The starting design was a nanobody directed at a DUF3224 domain-containing protein from Jaapia argillacea MUCL 33604. Its structures and the binding effects described here, however plausible, were computed rather than measured. Residues are numbered sequentially along each chain, not by an antibody scheme.

Target: MPSIYTSTVMNKWDEDQTIEDTPRVTPAHAIFDLPEVKGKTATELIMSHLPDGNAAYVYAETITAEDFDGKKGSFIVQGSGIWDGKEHKATGTFEVVEGSGTGELKGIKGKGFSENTPKHGYRFEVTF

Starting design: EVQLVESGGGLVQAGGSLRLSCVASGIIIKDHLIAWYRQPPGNERDWVATIFVRNKNYADSVKGRFTVSRDNAKNTLYLQMNSLEPEDTATYYCWDYFTDIWGQGTLVTVSS

Folding the sequences together gives this model.
Amino acid sequence: MPSIYTSTVMNKWDEDQTIEDTPRVTPAHAIFDLPEVKGKTATELIMSHLPDGNAAYVYAETITAEDFDGKKGSFIVQGSGIWDGKEHKATGTFEVVEGSGTGELKGIKGKGFSENTPKHGYRFEVTF
Amino acid sequence: EVQLVESGGGLVQAGGSLRLSCVASGIIIKDHLIAWYRQPPGNERDWVATIFVRNKNYADSVKGRFTVSRDNAKNTLYLQMNSLEPEDTATYYCWDYFTDIWGQGTLVTVSS
Repeated sequence: MPSIYTSTVMNKWDEDQTIEDTPRVTPAHAIFDLPEVKGKTATELIMSHLPDGNAAYVYAETITAEDFDGKKGSFIVQGSGIWDGKEHKATGTFEVVEGSGTGELKGIKGKGFSENTPKHGYRFEVTF
Repeated sequence: EVQLVESGGGLVQAGGSLRLSCVASGIIIKDHLIAWYRQPPGNERDWVATIFVRNKNYADSVKGRFTVSRDNAKNTLYLQMNSLEPEDTATYYCWDYFTDIWGQGTLVTVSS
């Protein structure tokens, strides 16, 4: 099954530091670079931090890319995941928000996954 | 270029204390998830402690004895190790999750 992959490289992480207790809920803003699609995210997360160092999160993010399977444009995904605080791995799933595609990505729909092999990244299963 | 450089290792008697440093360049350490790992002689590299934003997390074997902290002005991560045991003998590494860069390591030897 053909799929599109990009690693995610953290550019910025800005999380609310005013709440110290665990468990806690904190908002975060992040930017990830997406080298394999020549792109970036603008990501809004709600983090649920647990006392054992694990976390669960939900997010929405705009992905802007110059080379998403040869196409230029943007789209929005919404997803959720878990953070393994001992193995330092994030895994999860997301869906494309239908109607969010721009440029050559108009009509994009489908889903994707956060993976850790070889590095943390996204694998998209989408149609146009 | 991202670099992490550990220092502060050495020989210490059981029950003693050491403070390790990890100086970062090429990243702003306060925005990154940084962890300490250790590799005992002849063994696998084990997780020790992590700091991310205000979150600190420790392996069970070091809870209550080790404290991770950082000095943002010096872009430096610290590991304060108290009540050291011979089993704490290892090369200690710092690691940045987001860049996947490791330091060169600093050797801690705890004698009985």

The binder's Y37, W47, T50, W95 and Y97 surrounded target H88, with Y37 and T50 supplying hydrogen bonds. Binder L33 and Y97 rested on target W83, and H32 and F98 on target M10. CDR2 ran across the target's W13, Q17, E20, R24, H49 and G53. Each mutant was made from the incumbent, the best design at that point, and compared with it.

## Mutant 1: R54I

R54I, in CDR2, gave a predicted gain and became the incumbent. Arginine had formed a salt bridge with target E20 and a hydrogen bond to the Q17 backbone. Isoleucine surrendered both, but still packed against those residues and also reached target R24. Removing a positive charge near R24 may have outweighed the lost polar bonds.

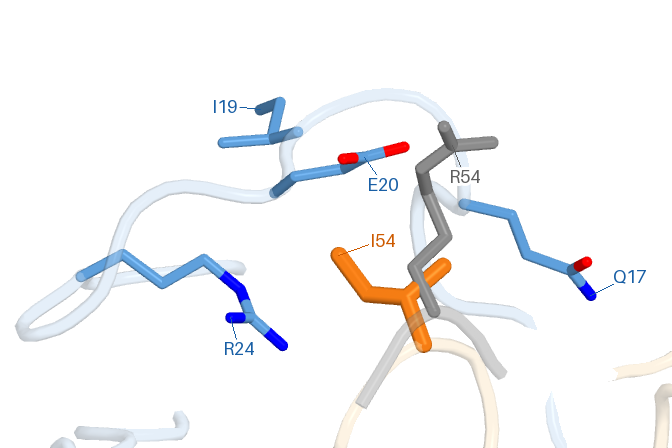
R54I beside target Q17, I19, E20 and R24, with the old side chain gray, the new one orange and target residues blue. The close-ups each come from a single predicted structure, whose polar contacts are dashed; the text goes by what most predictions agree on, which may be fewer bonds.

## Mutant 2: D31E and N55Y

Predicted affinity decreased sharply with D31E in CDR1 and N55Y in CDR2. D31 had only grazed the target, whereas N55 had hydrogen-bonded to target R24 and H49. The mutant could not be placed reliably. Tyrosine may have been too bulky for that polar site, though neither change was tested alone.

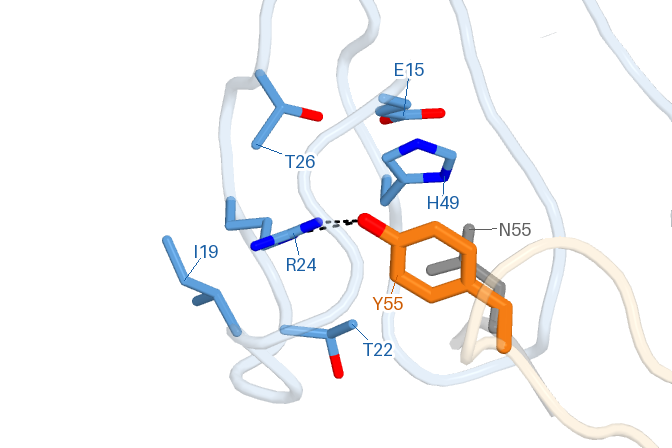
N55Y near target T22, R24 and H49.

## Mutant 3: T50V

T50V, in CDR2, made a far poorer predicted binder, with no dependable pose. Threonine had touched target H88 and hydrogen-bonded to it. Valine has nearly the same shape but lacks the hydroxyl, which suggests that the bond mattered.

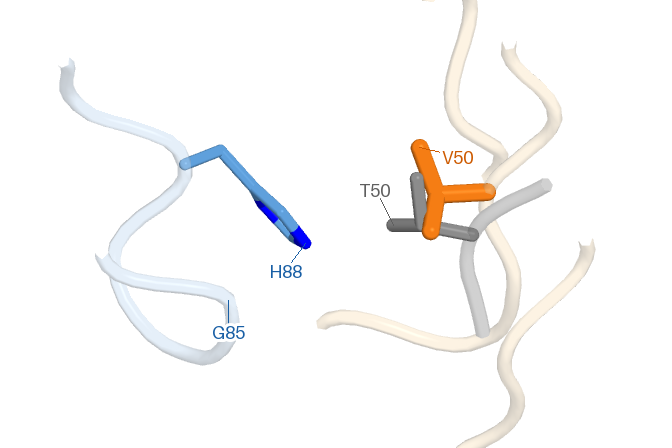
T50V beside target G85 and H88.

## Mutant 4: K30S

The predicted effect of K30S, in CDR1, was negative. The backbone of K30 had hydrogen-bonded to target Q17, while serine made no lasting contact. Since serine offers the same backbone groups, the lysine side chain may have helped position the loop.

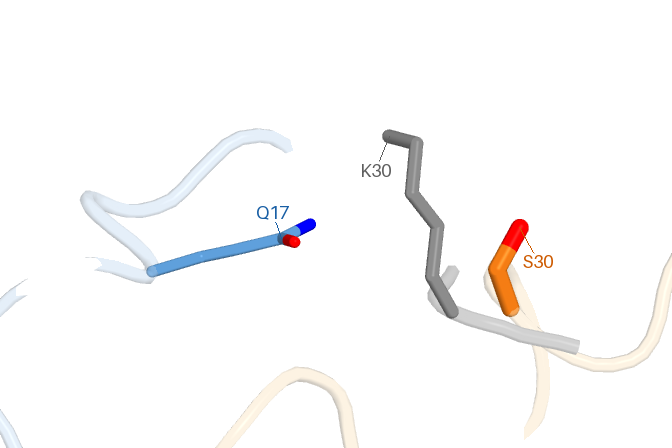
K30S near target Q17.

## Mutant 5: F52L and N57Q

Together, F52L and N57Q in CDR2 brought a large predicted loss. F52 had lain against target W13, and N57 had touched target G53 and bonded to the G85 backbone. The new arrangement was uncertain, so either the missing ring or the lengthened amide could have been responsible.

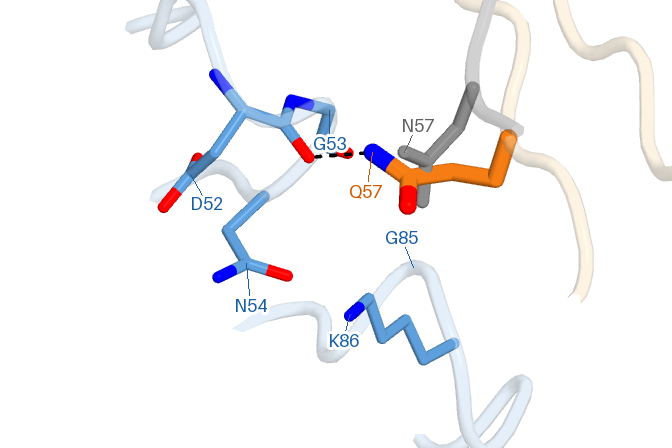
N57Q among target D52, G53, G85 and K86.

## Mutant 6: I54L and Y97F

I54L in CDR2 with Y97F in CDR3 left predicted affinity about unchanged. Leucine stayed against target Q17 and E20 but lost R24. Phenylalanine preserved the packing on target W83 and H88, suggesting that the tyrosine hydroxyl was dispensable. Neither change was kept.

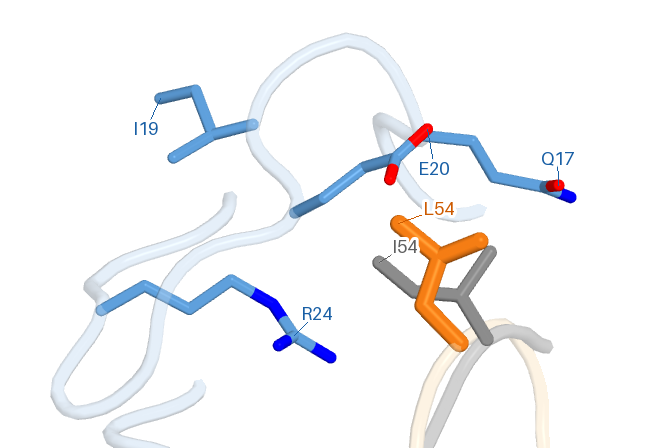
I54L beside target Q17, I19, E20 and R24.

## Mutant 7: N55D and F98N

Predicted affinity increased greatly with N55D in CDR2 and F98N in CDR3, and both joined R54I in the incumbent. Aspartate replaced hydrogen bonds to target R24 and H49 with a salt bridge to R24. N98 touched target M10, as phenylalanine had, and added a hydrogen bond to its backbone. Elsewhere, binder Y97 reached M10, while N57 lost its bond to target G85. Both new polar pairings plausibly helped, but their shares could not be separated.

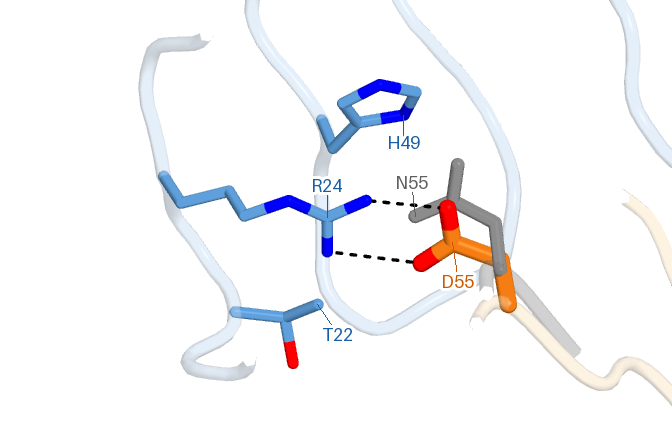
N55D near target T22, R24 and H49.

## Mutant 8: N57A and W95Y

Combining N57A in CDR2 with W95Y in CDR3 produced a predicted loss. Alanine gave up asparagine's packing and backbone hydrogen bond at target G53. Tyrosine did not maintain tryptophan's contact with target H88, and binder Y37 also let go of that histidine. New H88 contacts from binder W47 and T50 apparently did not compensate.

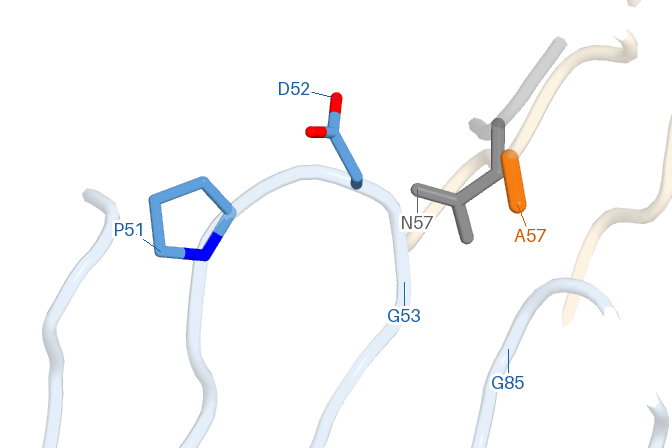
N57A among target P51, D52, G53 and G85.

## Mutant 9: I54D and D55L

The CDR2 mutant carrying I54D and D55L was a much poorer predicted binder. Position 54 traded its packing on target Q17, E20 and R24 for a hydrogen bond from its own backbone to Q17. L55 touched Q17, but the salt bridge to R24 was gone, and binder V53 lost its Q17 contact. The acid apparently could not do the same job from the neighbouring position, where target E20 may have repelled it.

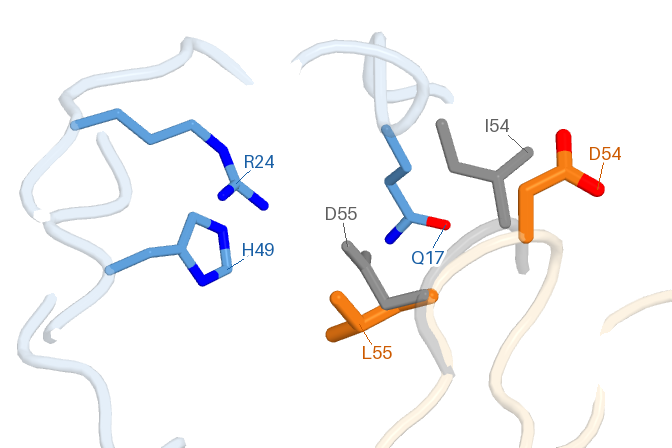
I54D and D55L near target Q17, R24 and H49, with the old binder laid onto the new pose.

## Mutant 10: I34L and I54L

The predicted effect of I34L in CDR1 with I54L in CDR2 was roughly neutral, and the incumbent stood. Neither side chain at position 34 engaged the target steadily. L54 again lost target R24, while binder D55 gained a hydrogen bond to target H49. Position 54 seemed to accept either aliphatic shape.

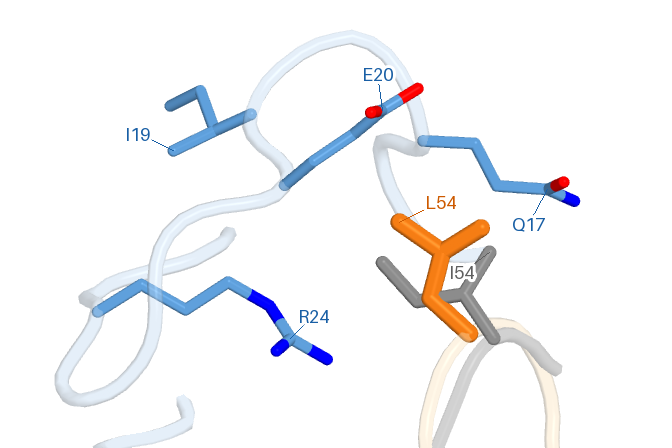
I54L with target Q17, I19, E20 and R24.

## Mutant 11: D31K and F52H

A large predicted loss followed D31K in CDR1 and F52H in CDR2. D31 by now rested on target W13, a contact that lysine lost. Histidine kept phenylalanine's contacts with target M10 and W13, but its more polar ring may have suited those hydrophobic partners less well. The charge reversal could also have contributed.

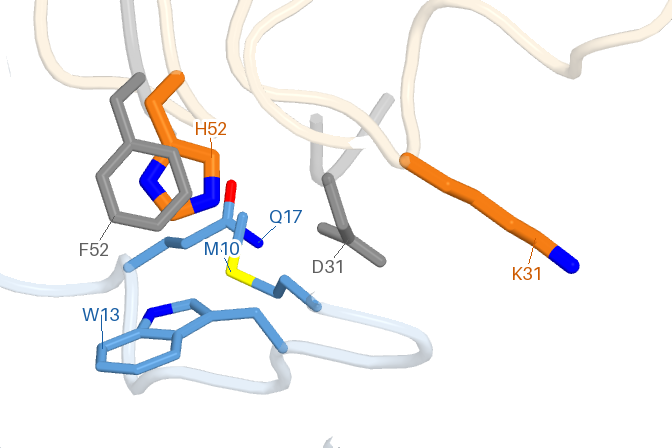
F52H and D31K beside target M10, W13 and Q17.

## Mutant 12: V53G and N98D

With V53G in CDR2 and N98D in CDR3, predicted affinity decreased steeply. Glycine retained little of valine's contact with target Q17 and may have loosened the loop. D98 kept the packing and backbone bond at target M10 but put a charge beside that nonpolar side chain. Binder Y97 lost M10, although N57 gained a bond to the target's D52 backbone.

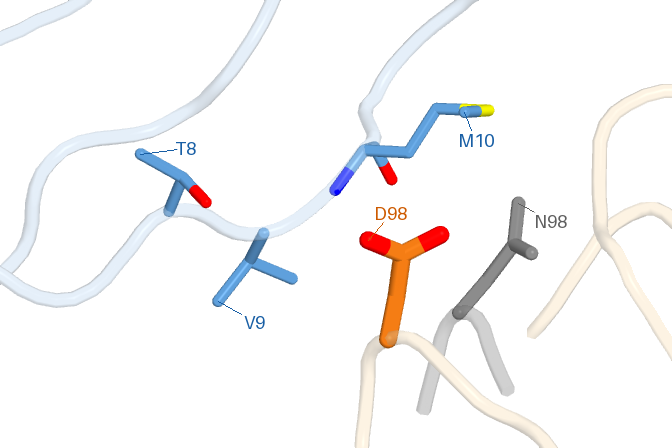
N98D near target T8, V9 and M10.

## Mutant 13: Y97T

Y97T, in CDR3, had a strongly negative predicted effect. The tyrosine had lain against target M10 and W83, and without it no trustworthy pose emerged. Threonine was probably too short to span that surface.

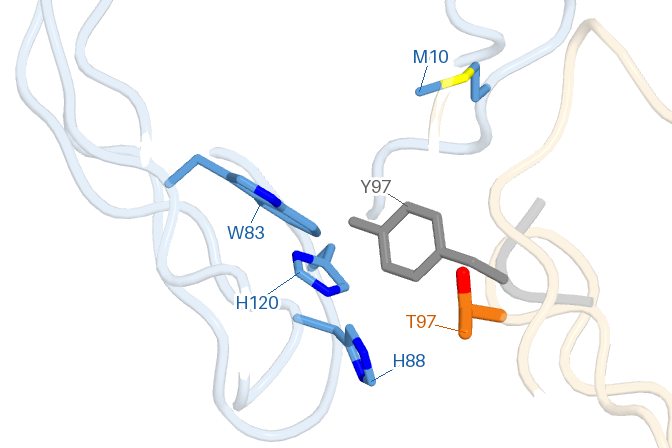
Y97T among target M10, W83, H88 and H120.

## Mutant 14: Y97E

Y97E also yielded a far poorer predicted binder, whose placement was unresolved. A flexible, charged side chain seems ill suited to target M10 and W83. Set beside the tolerated phenylalanine, these two results pointed to a need for a large hydrophobic ring.

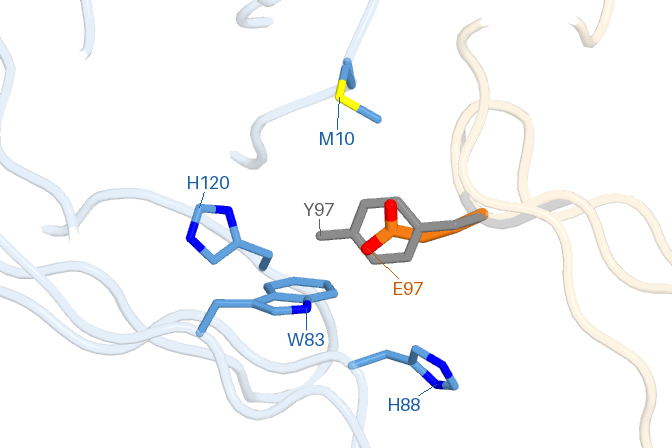
Y97E laid onto the earlier design's pose, with target M10, W83, H88 and H120.

## Mutant 15: A35S and N98I

Pairing A35S in CDR1 with N98I in CDR3 led to a large predicted loss. Serine, like alanine, only brushed target H88. Isoleucine still touched target M10 but could not make asparagine's hydrogen bond to the backbone. Binder Y37 lost H88 and F52 lost M10, and new bonds to target Q17 and H49 evidently did not offset these losses.

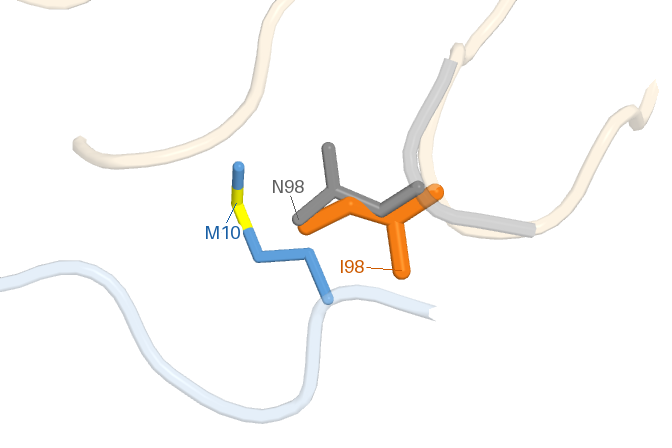
N98I beside target M10.

## Mutant 16: I54D and Y97H

Predicted affinity decreased greatly with I54D in CDR2 and Y97H in CDR3, and the complex could not be modelled with confidence. I54 had covered target Q17, E20 and R24, and Y97 had covered target M10 and W83. Both changes made a packing residue more polar, and either could explain the result.

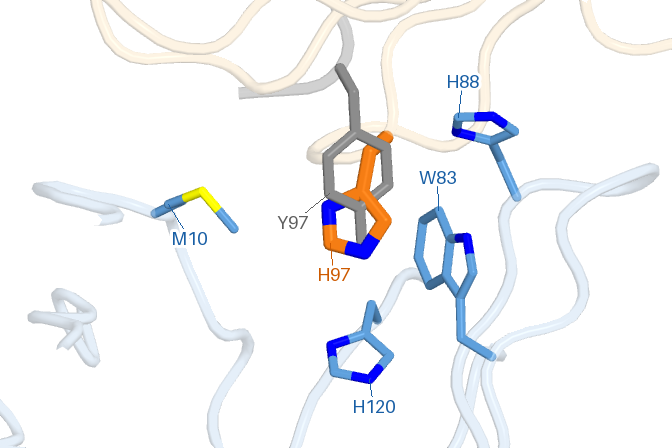
Y97H among target M10, W83, H88 and H120.

## Mutant 17: A35R and D55Q

For A35R in CDR1 with D55Q in CDR2, the predicted effect was strongly negative. Glutamine removed the charge that had paired with target R24, and arginine may have crowded target H88, which alanine had scarcely reached. With no reliable pose, both explanations remained conjecture.

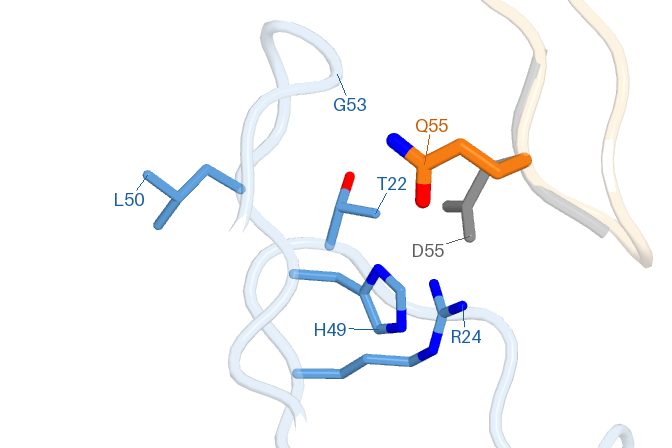
D55Q laid onto the earlier design's pose, near target T22, R24 and H49.

## Mutant 18: D31N and V53A

D31N in CDR1 and V53A in CDR2 made a poorer predicted binder. Position 31 went from packing against target W13 to merely skimming it. Alanine still met target Q17, though it offers less surface than valine. Thinner packing may have outweighed a new contact between binder D100 and target K119.

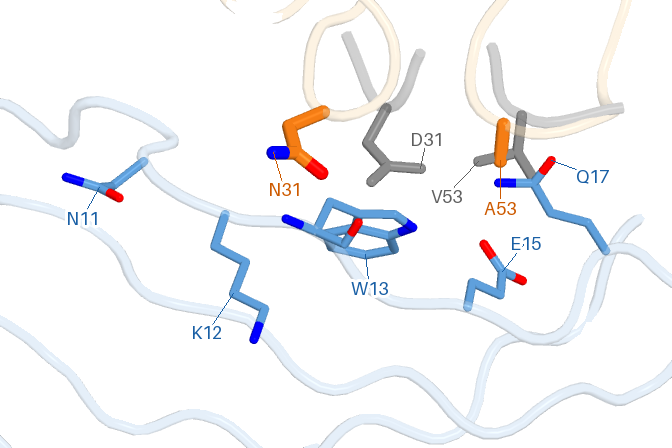
V53A and D31N near target N11, W13 and Q17.

## Mutant 19: V53T and N57H

V53T and N57H, both in CDR2, gave a predicted gain and were kept. Threonine preserved valine's packing on target Q17. Asparagine had touched target G53 and bonded to its backbone, whereas histidine lay across target D52, G53 and G85 and bonded to the G85 backbone. Binder D31 also gained a hydrogen bond to Q17. A flat, polar ring may suit the backbone exposed by these glycines, although neither change was isolated.

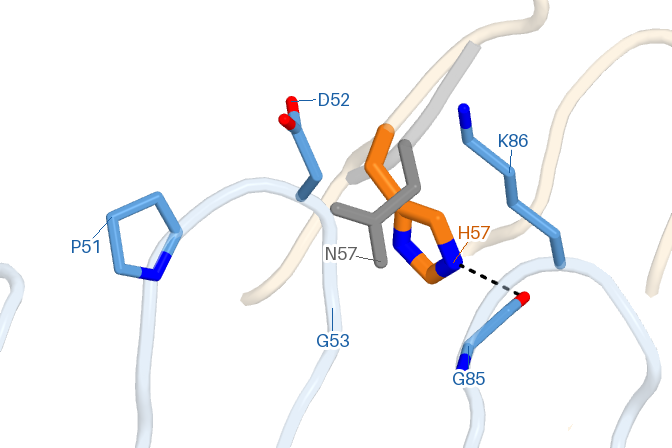
N57H among target D52, G53, G85 and K86.

## The resulting design

Mutant 19 was the best overall. Carrying V53T, R54I, N55D, N57H and F98N, it was a far better predicted binder than the start, and its interface was modelled with confidence.

Final design: EVQLVESGGGLVQAGGSLRLSCVASGIIIKDHLIAWYRQPPGNERDWVATIFTIDKHYADSVKGRFTVSRDNAKNTLYLQMNSLEPEDTATYYCWDYNTDIWGQGTLVTVSS

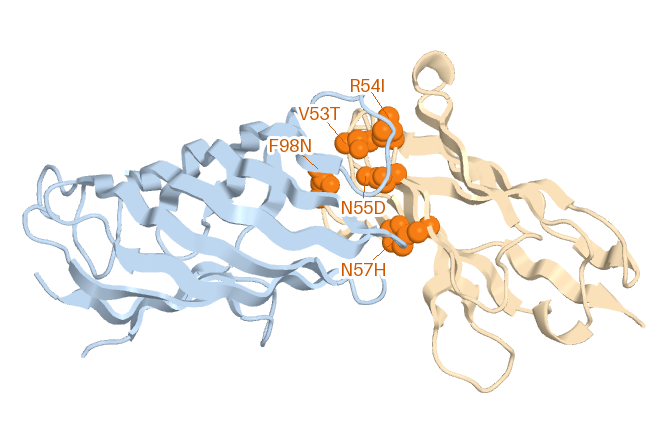
The whole final complex, with the target pale blue, the binder pale orange and side chains that differ from the start as orange spheres.

The predictions favored a binder that enclosed target H88 with Y37, W47, W95 and the hydroxyl of T50, and laid hydrophobic rings at positions 52 and 97 over target M10, W13 and W83. Around that core they favored an aliphatic residue at 54, an acid at 55 facing target R24, and a neutral amide at 98 for the target's M10 backbone. A branched side chain at 53 against target Q17 and histidine at 57 across the target's glycines completed the pattern, although many of these preferences rested on paired changes.

The clearest things to avoid were losing the hydroxyl at 50, replacing the ring at 97 with a small or acidic residue, and exchanging K30 for serine. Less directly, the predictions also disfavored replacing D31, F52 or W95, shrinking 53 or 57, removing the charge at 55, and placing an acid at 54 or 98.